# Fitting a minibinder to a Nudix hydrolase domain

How do you hold a surface that is both greasy and charged? On this Nudix hydrolase domain-containing protein, aromatic rings and prolines lay among lysines, arginines and glutamates. A partner had to cover the former without stranding the latter away from water.

Here is the target: MPGRLPDRPGLIGQHGRVPPRLSSGVLLYRRAPELQVLLGHMGGPFWARKDEHAWSIPKGEHTADEDAETAARREFAEETGSPAPADLLPLGVVKGSKTLTVFAAEGDLDADAVLSNTFSLEWPPRSGRVQEFPEIDRAAWLDLDTARTKLVKGQLAFLDRLVDAVGG

And here is the starting minibinder, two helices joined by an acidic loop: QKEKKRSSRERLLQILRQFRRFFREFEDYFGEDDDDGGGDPDDDEIREEFREFKRYFIELRREYMKQQQ

Here is the predicted structure of the unmutated complex.
Amino acid sequence: MPGRLPDRPGLIGQHGRVPPRLSSGVLLYRRAPELQVLLGHMGGPFWARKDEHAWSIPKGEHTADEDAETAARREFAEETGSPAPADLLPLGVVKGSKTLTVFAAEGDLDADAVLSNTFSLEWPPRSGRVQEFPEIDRAAWLDLDTARTKLVKGQLAFLDRLVDAVGG
Amino acid sequence: QKEKKRSSRERLLQILRQFRRFFREFEDYFGEDDDDGGGDPDDDEIREEFREFKRYFIELRREYMKQQQ
């Protein structure tokens, strides 16, 4: 049985009938006393030297068979090492190359104790050296002004939606 | 011979799957419109590193296709 070659990135067309790429995540927030959100810095060698717009809401891909809330809880636990709070508040969807659904949750955790799952990558290129990298290499509680500078631009809308839903 | 060729091909496929993941991530964050700071030197270096990574991916895919013949 021959192995399947990876698809080239970026092939999207309205006639392609490609299954949607679904992703779901949890935007954990707290008041201490001002509103803060938990974000994670994206891991791997491409992001190691970038801080601005290199942080993400903990999230992960899933199939249509798994509902968004279930996937968000699973991915939050995998990427932070802590369960998401029981009560989730939908913040809706942002569409792009994939569909990202985000839920807000009020809670707390020790950002310095975050332990993320990993992925493998041959790095450097051509080295034959396969290395493990965390999905999130560090986490922090950030006030909203700071979060706006660090969060990837495609996720910025969720900060505004959080403020609308729970108040600034 | 056949067992060795199959094992080498499987290893290449694993590497190619890892690359596919990074293509997706890169396009999610750098494939957006040009308002994300075309003047940031860190972004330019990241884009250049990604181009080298893409070039390597193309070479590995060619090698995989040769082994299917």
């Amino acid at each position: 049985m021959p192995g399947r070659l990876p698809d080239r990135p970026g092939l999207i067309g309205q006639h392609g009938r490609v299954p949607p790429r679904l992703s779901s995540g949890v935007l954990l927030y707290r008041r201490a006393p001002e509103l803060q959100v938990l974000l994670g810095h994206m891991g791997g060698p491409f992001w190691a030297r970038k801080d601005e717009h290199a942080w993400s809401i903990p999230k992960g891909e899933h199939t249509a068979d798994e509902d968004a809330e279930t996937a968000a809880r699973r991915e939050f636990a995998e990427e932070t090492g802590s369960p998401a709070p029981a009560d989730l508040l939908p913040l809706g969807v942002v569409k792009g190359s994939k569909t990202l659904t985000v839920f807000a949750a009020e809670g707390d955790l020790d950002a310095d104790a975050v332990l993320s799952n990993t992925f493998s990558l041959e790095w450097p290129p051509r080295s034959g050296r396969v290395q493990e990298f965390p999905e999130i290499d560090r986490a922090a509680w950030l006030d909203l002004d700071t979060a706006r500078t660090k969060l990837v631009k495609g996720q910025l809308a969720f900060l505004d939606r959080l403020v609308d839903a729970v108040g600034g | 011979q056949k067992e060795k060729k199959r094992s080498s091909r499987e290893r290449l496929l694993q590497i190619l799957r890892q690359f596919r993941r990074f293509f997706r991530e890169f396009e999610d964050y750098f494939g957006e419109d040009d308002d994300d700071g075309g003047g940031d030197p860190d972004d330019d270096e990241i884009r250049e590193e990604f181009r080298e990574f893409k070039r390597y991916f193309i070479e590995l895919r060619r090698e995989y296709m040769k082994q299917q013949q």

Every structure and outcome we will discuss was computed by a model, so take them as plausible but untested. Each trial was compared with the best design up to that point, which I'll call the reference.

## Trial 1: Y56W

We began in the binder's second helix, where Tyr56 hydrogen-bonded to the target's Glu122 and rested against its Pro125 and Arg126. The binder bearing Y56W was predicted to engage the target less tightly than the reference. The model could not place it reliably; perhaps the larger indole fitted this ledge poorly.

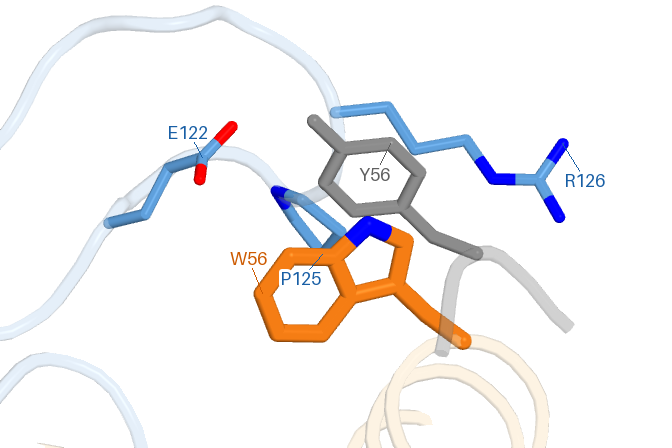
Y56W beside target Glu122, Pro125 and Arg126, with the old side chain gray, the new one orange and the target's residues blue. Here and below, any dashes link polar atoms that lie close in one sampled model; some don't hold up in repeat predictions, and the text doesn't count them.

## Trial 2: E25M, E27Q and Y56P

Here Tyr56 changed along with binder Glu25, which sat near the like charge of target Glu135, and binder Glu27, which grazed target Gly10. Together, the substitutions were predicted to be neutral for binding. Met25 lay against target Phe119 and Glu135, Gln27 hydrogen-bonded to target Arg21, and Pro56 kept only target Pro125. The binder shifted, gaining a salt bridge to target Glu122 but losing those to Arg49 and Lys50, so gains may have offset losses.

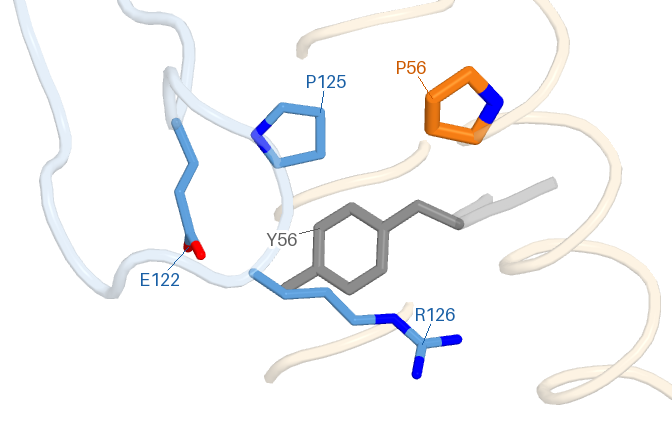
Y56P with target Glu122, Pro125 and Arg126.

## Trial 3: Q18E

Gln18, in the binder's first helix, leaned on target Ser120. What Q18E did to predicted binding was reduce it. No dependable pose emerged, but the new negative charge may have been unwelcome near target Glu122.

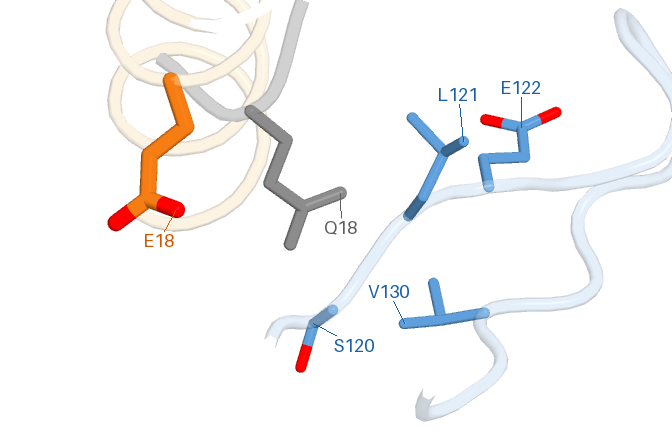
Q18E, overlaid on the reference pose, with target Ser120, Leu121, Glu122 and Val130.

## Trial 4: Q18F, R20F and D28E

Besides Gln18, this trial replaced binder Arg20, which had no regular partner, and binder Asp28, which paired with target Arg21 and Lys98 and hydrogen-bonded to Ser97. According to the prediction, the set made the binder worse at holding the target. With the pose uncertain, we could not single out a cause.

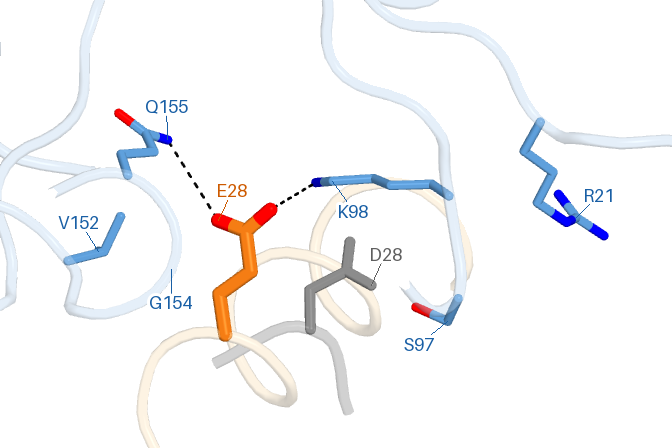
D28E among target Arg21, Ser97, Lys98, Val152, Gly154 and Gln155.

## Trial 5: F22A

Binder Phe22 nestled against the target's Phe46, Phe119 and Leu121. With F22A, the modelled binder held the target less tightly than the reference, and its placement became unclear. A methyl group was probably too short to reach this patch.

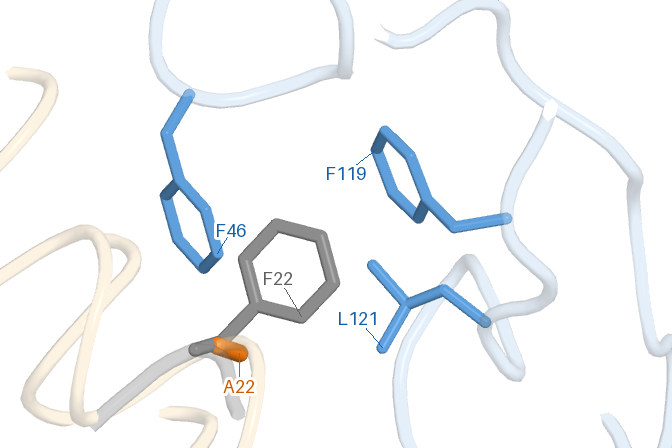
F22A, overlaid on the reference pose, with target Phe46, Phe119 and Leu121.

## Trial 6: E49Q, Y56F and R61E

In the binder's second helix, Glu49 touched target Phe46 and paired with Arg49, Tyr56 bonded to target Glu122, and Arg61 lay on target Leu5. These substitutions were predicted to be detrimental, and gave no trustworthy pose. They removed the groups behind a salt bridge and a hydrogen bond while reversing a charge, and any of that could have mattered.

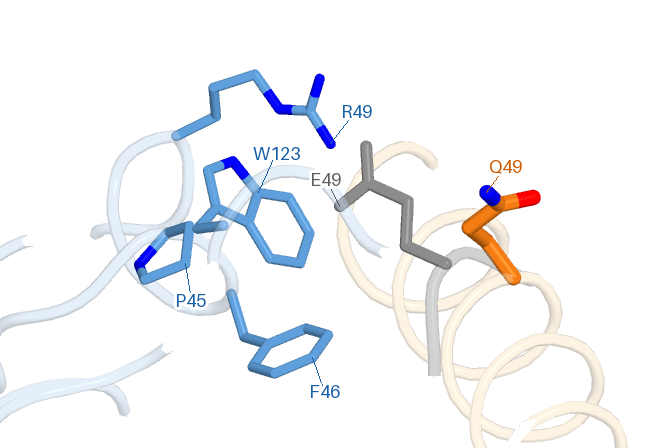
E49Q, overlaid on the reference pose, with target Pro45, Phe46, Arg49 and Trp123.

## Trial 7: Y29R

Binder Tyr29, at the end of the first helix, contacted target Met42, Trp47 and Val152 and hydrogen-bonded to Lys59. The computed effect of Y29R was to weaken binding. The pose was unresolved, but a positive charge would plausibly sit badly among nonpolar groups and beside a lysine.

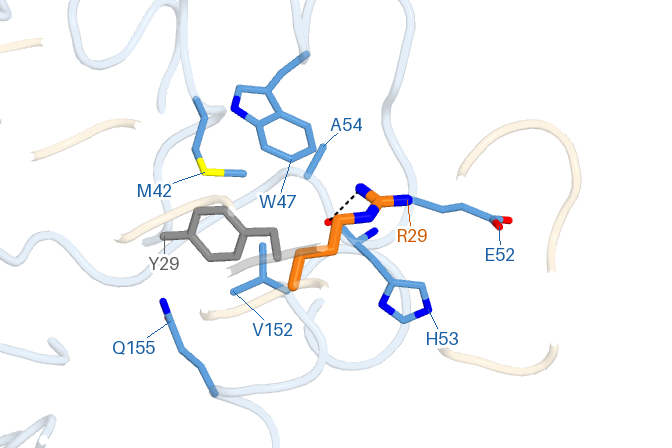
Y29R with target Met42, Trp47, Glu52, His53, Ala54, Val152 and Gln155.

## Trial 8: R17E, R55E and Y64L

Binder Arg17 had no lasting contact, Arg55 brushed target Arg126, and Tyr64 lay on target Leu5 while hydrogen-bonding to the backbone of Gly3. According to the prediction, the variant was no better or worse at holding the target. The glutamates found no new partners, and in a shifted pose both Leu64 and binder Arg61 let go. The grip on the target's N-terminal tail apparently contributed little.

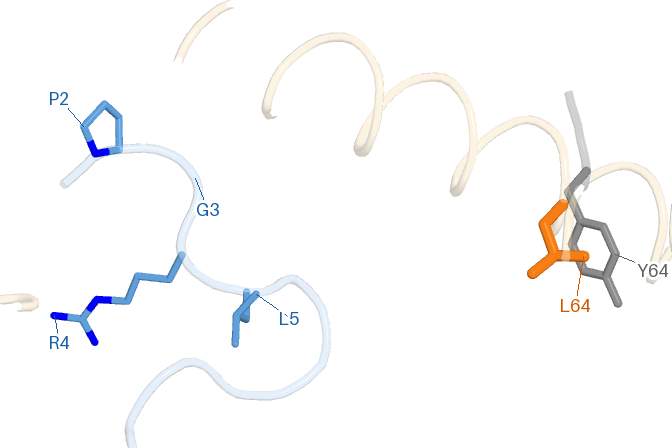
Y64L near target Pro2, Gly3, Arg4 and Leu5.

## Trial 9: Q18E, F30A and Q68L

Now the substitution beside target Ser120 was combined with changes at binder Phe30, a loop residue lying on target Trp47 and Lys50, and binder Gln68, which skimmed target Pro2. This binder was predicted to engage less tightly than the reference, and lacked a convincing pose. Q18E had done that alone, so we learned little about the other two.

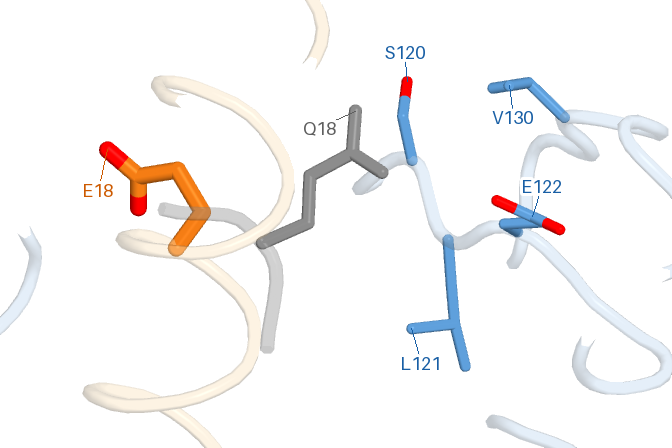
Q18E, overlaid on the reference pose, with target Ser120, Leu121, Glu122 and Val130.

## Trial 10: D36E

Asp36, in the binder's loop, only just reached target Lys153. Applied to this binder, D36E was predicted to be neutral. Glu36 found no stable partner, and the binder moved, loosening contacts with target Lys50 and Leu5. An exposed loop presumably accommodated either acid.

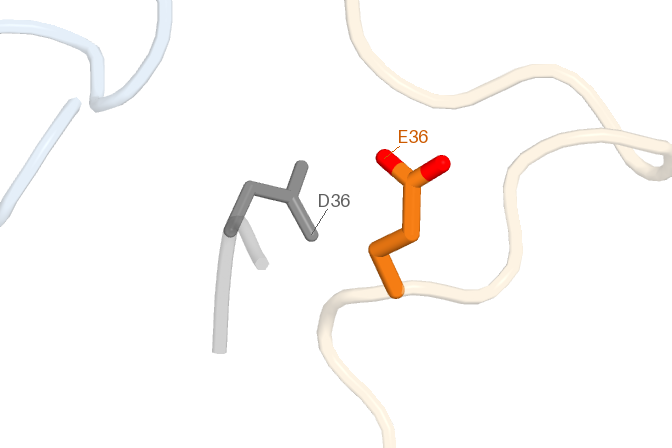
D36E, with the old binder overlaid on the new pose and no target residue near enough to draw.

## Trial 11: I58T

Ile58, in the binder's second helix, made no consistent contact with the target. What I58T did to predicted binding was essentially nothing. Thr58 stayed uninvolved, while binder Arg61 gained a salt bridge to target Asp7 and binder Phe53 lost touch with target Trp123, possibly an even trade.

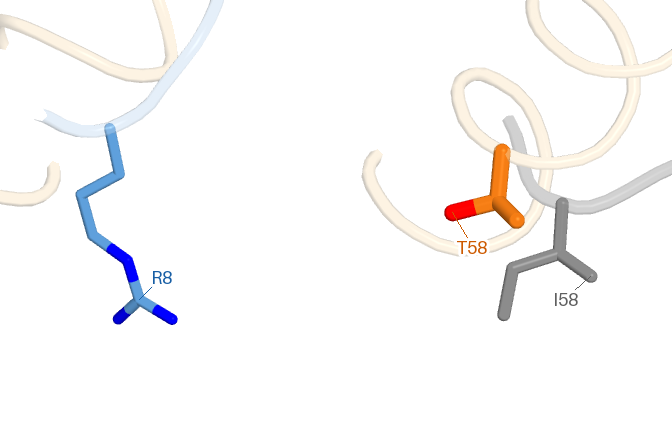
I58T near target Arg8.

## Trial 12: E27P

We returned to binder Glu27, at the fringe by target Gly10. According to the prediction, E27P made the binder worse at holding the target, with no settled pose. Glutamine had been tolerated here in combination, so I suspect the backbone: proline lacks the amide hydrogen that a helix relies on.

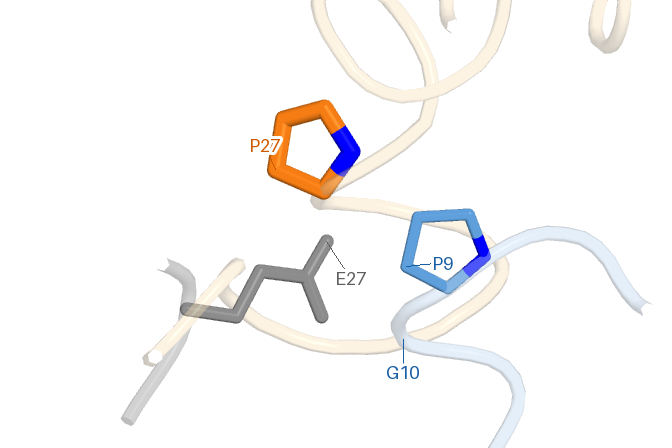
E27P, overlaid on the reference pose, with target Pro9 and Gly10.

## Trial 13: R21Q

The binder's Arg21 formed a salt bridge with target Glu135. The binder bearing R21Q was modelled as engaging about as tightly as the reference. Gln21 had no steady partner, and the second helix slipped off target Leu5. The bridge may have been worth little, as is common when charges are exposed to water.

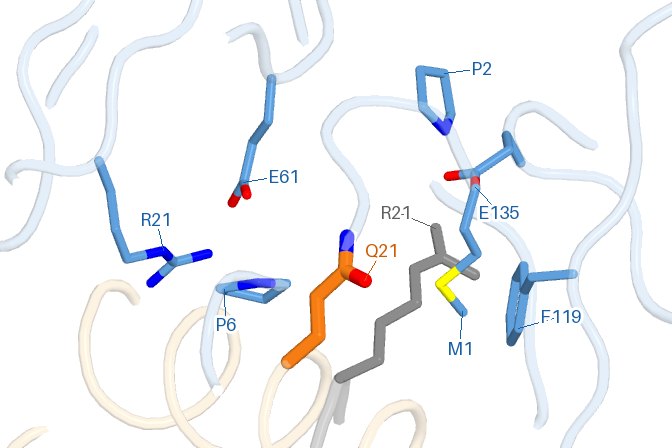
R21Q with target Met1, Pro2, Pro6, Arg21, Glu61, Phe119 and Glu135.

## Trial 14: D42L

Asp42, at the start of the binder's second helix, made only glancing contact with target Arg49. D42L was predicted to be beneficial, and it became the reference. Leu42 settled against that arginine, whose hydrocarbon stem probably offered a useful nonpolar surface. Elsewhere, binder Glu25 gained a salt bridge to target Lys59 and binder Phe26 met target Phe46, although binder Arg61 left target Leu5.

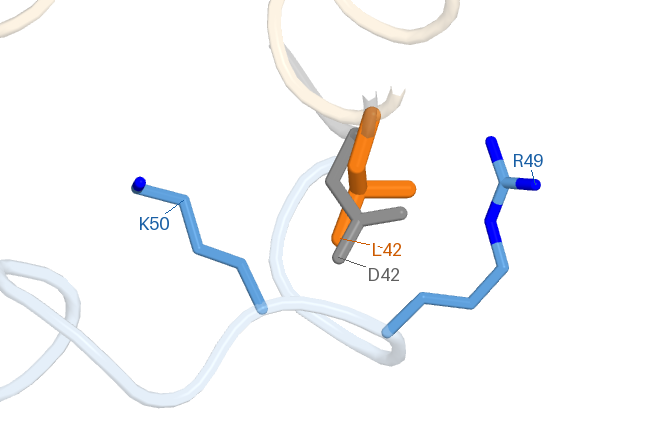
D42L beside target Arg49 and Lys50.

## Trial 15: R17K, Y29V and I46M

In this reference, binder Arg17 remained unpartnered. Binder Tyr29 touched target Trp47, Lys59 and Val152 and hydrogen-bonded to Gln155, while binder Ile46 lay on target Phe46 and Lys50. The substitutions left predicted binding essentially unchanged. Lys17 stayed free, Val29 met target Met42, Trp47 and Lys50, and Met46 additionally reached Trp47. As the pose shifted, binder Phe22 exchanged target Phe119 and Leu121 for Trp47, so packing seemed to be redistributed without net gain.

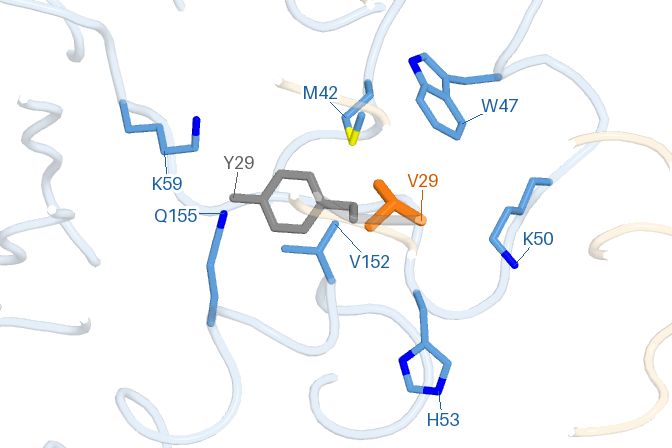
Y29V with target Met42, Trp47, Lys50, His53, Lys59, Val152 and Gln155.

## Trial 16: F22Q

Binder Phe22 rested on target Phe119 and Leu121 in the reference. According to the prediction, F22Q made the binder better at holding the target, and it was carried forward. Gln22 kept both contacts. Binder Glu25 no longer sat near the like charge of target Glu61, which may have helped, though binder Glu49 lost target Phe46. Recalling the alanine result, we can infer that this position needed reach more than a ring.

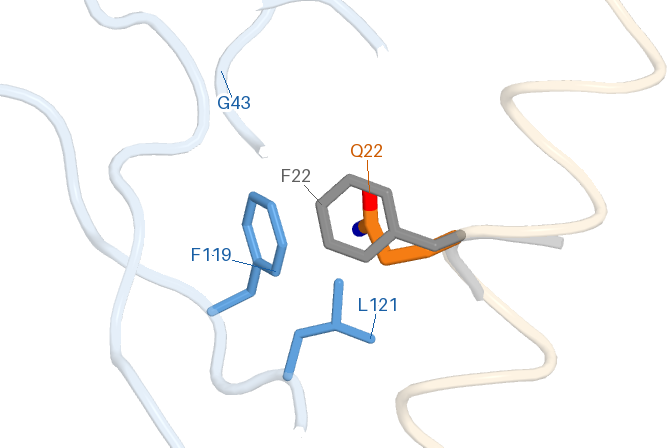
F22Q with target Gly43, Phe119 and Leu121.

## Trial 17: D43P

Binder Asp43 formed a salt bridge with target Lys50. The binder bearing D43P was predicted to engage far less tightly than the reference, and could not be placed with confidence. That bridge had vanished in trial 2 at no net cost, so proline may also have distorted the start of the second helix.

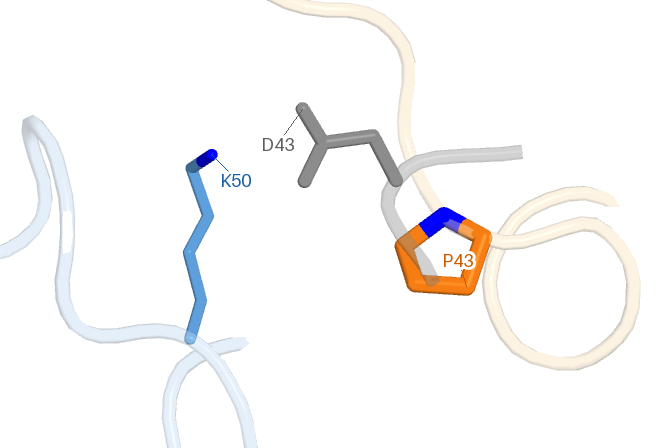
D43P beside target Lys50.

## Trial 18: R6E, F23V and E49M

Binder Arg6 had no regular contact, Phe23 touched target Phe46, and Glu49 paired with target Arg49. Together, the substitutions were predicted to be beneficial, and all three entered the reference. Neither Glu6 nor Val23 held the target, but Met49 lay across target Phe46 and Trp123. Flexible nonpolar packing may have outweighed the lost salt bridge, though methionine was never tested alone.

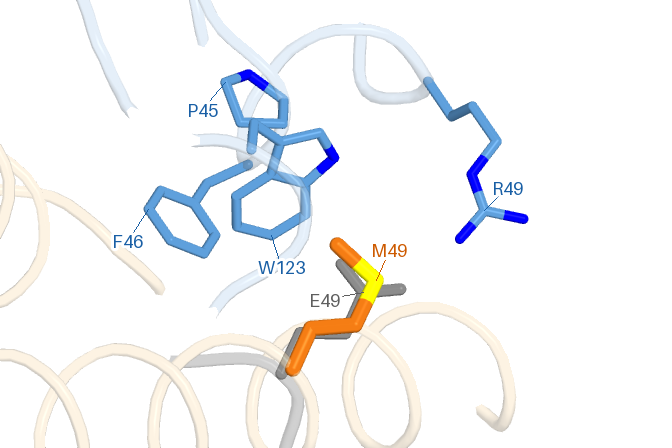
E49M with target Pro45, Phe46, Arg49 and Trp123.

## Trial 19: L42W

Binder Leu42 rested on target Arg49. What L42W did to predicted binding was reduce it, so leucine stayed. Trp42 touched both Arg49 and Lys50 of the target, but binder Glu25 traded its bridge to target Lys59 for proximity to Glu61, and binder Phe26 lost target Phe46. The bulkier ring seemed to disturb contacts across the interface.

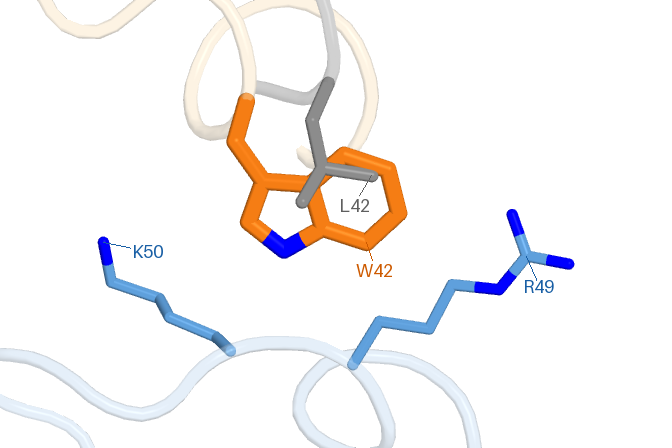
L42W beside target Arg49 and Lys50.

## What this target wants

The best design carried R6E, F22Q, F23V, D42L and E49M. It was predicted to bind far better than the starting design, with a confidently modelled interface.

Its sequence was: QKEKKESSRERLLQILRQFRRQVREFEDYFGEDDDDGGGDPLDDEIREMFREFKRYFIELRREYMKQQQ

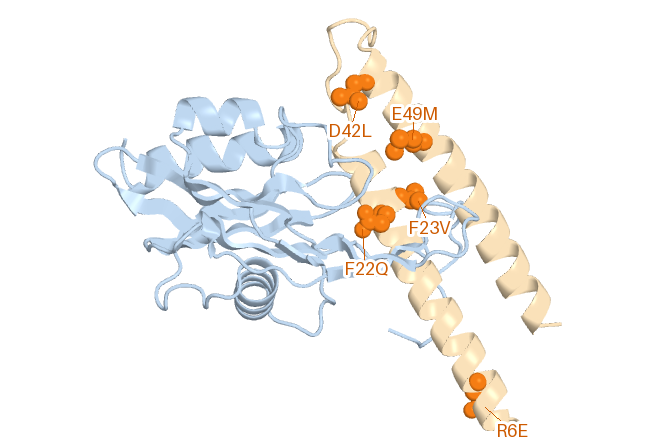
The final complex, with the target pale blue, the binder pale orange and side chains that differ from the start as orange spheres.

The predictions favored a nonpolar center, with binder Phe26, Ile46, Met49, Phe50 and Phe53 gathered around target Phe46, and Met49 and Phe53 extending to Trp123. Beside it, they favored a side chain at binder position 22 long enough to reach target Phe119 and Leu121, with glutamine preferred, and a medium-sized leucine at position 42 against target Arg49.

The binder's tyrosines flanked that center, Tyr29 by target Trp47 and Tyr56 by target Glu122 and Pro125, although each could be replaced in some combination. Around the rim, binder Glu25, Asp28, Asp43 and Glu45 met the target's lysines and arginines. Contacts with target Leu5 and Glu135 appeared more negotiable.

As for what to avoid, the predictions argued against proline at binder positions 27 and 43, tryptophan at 42 and 56, glutamate at 18, arginine at 29 and alanine at 22.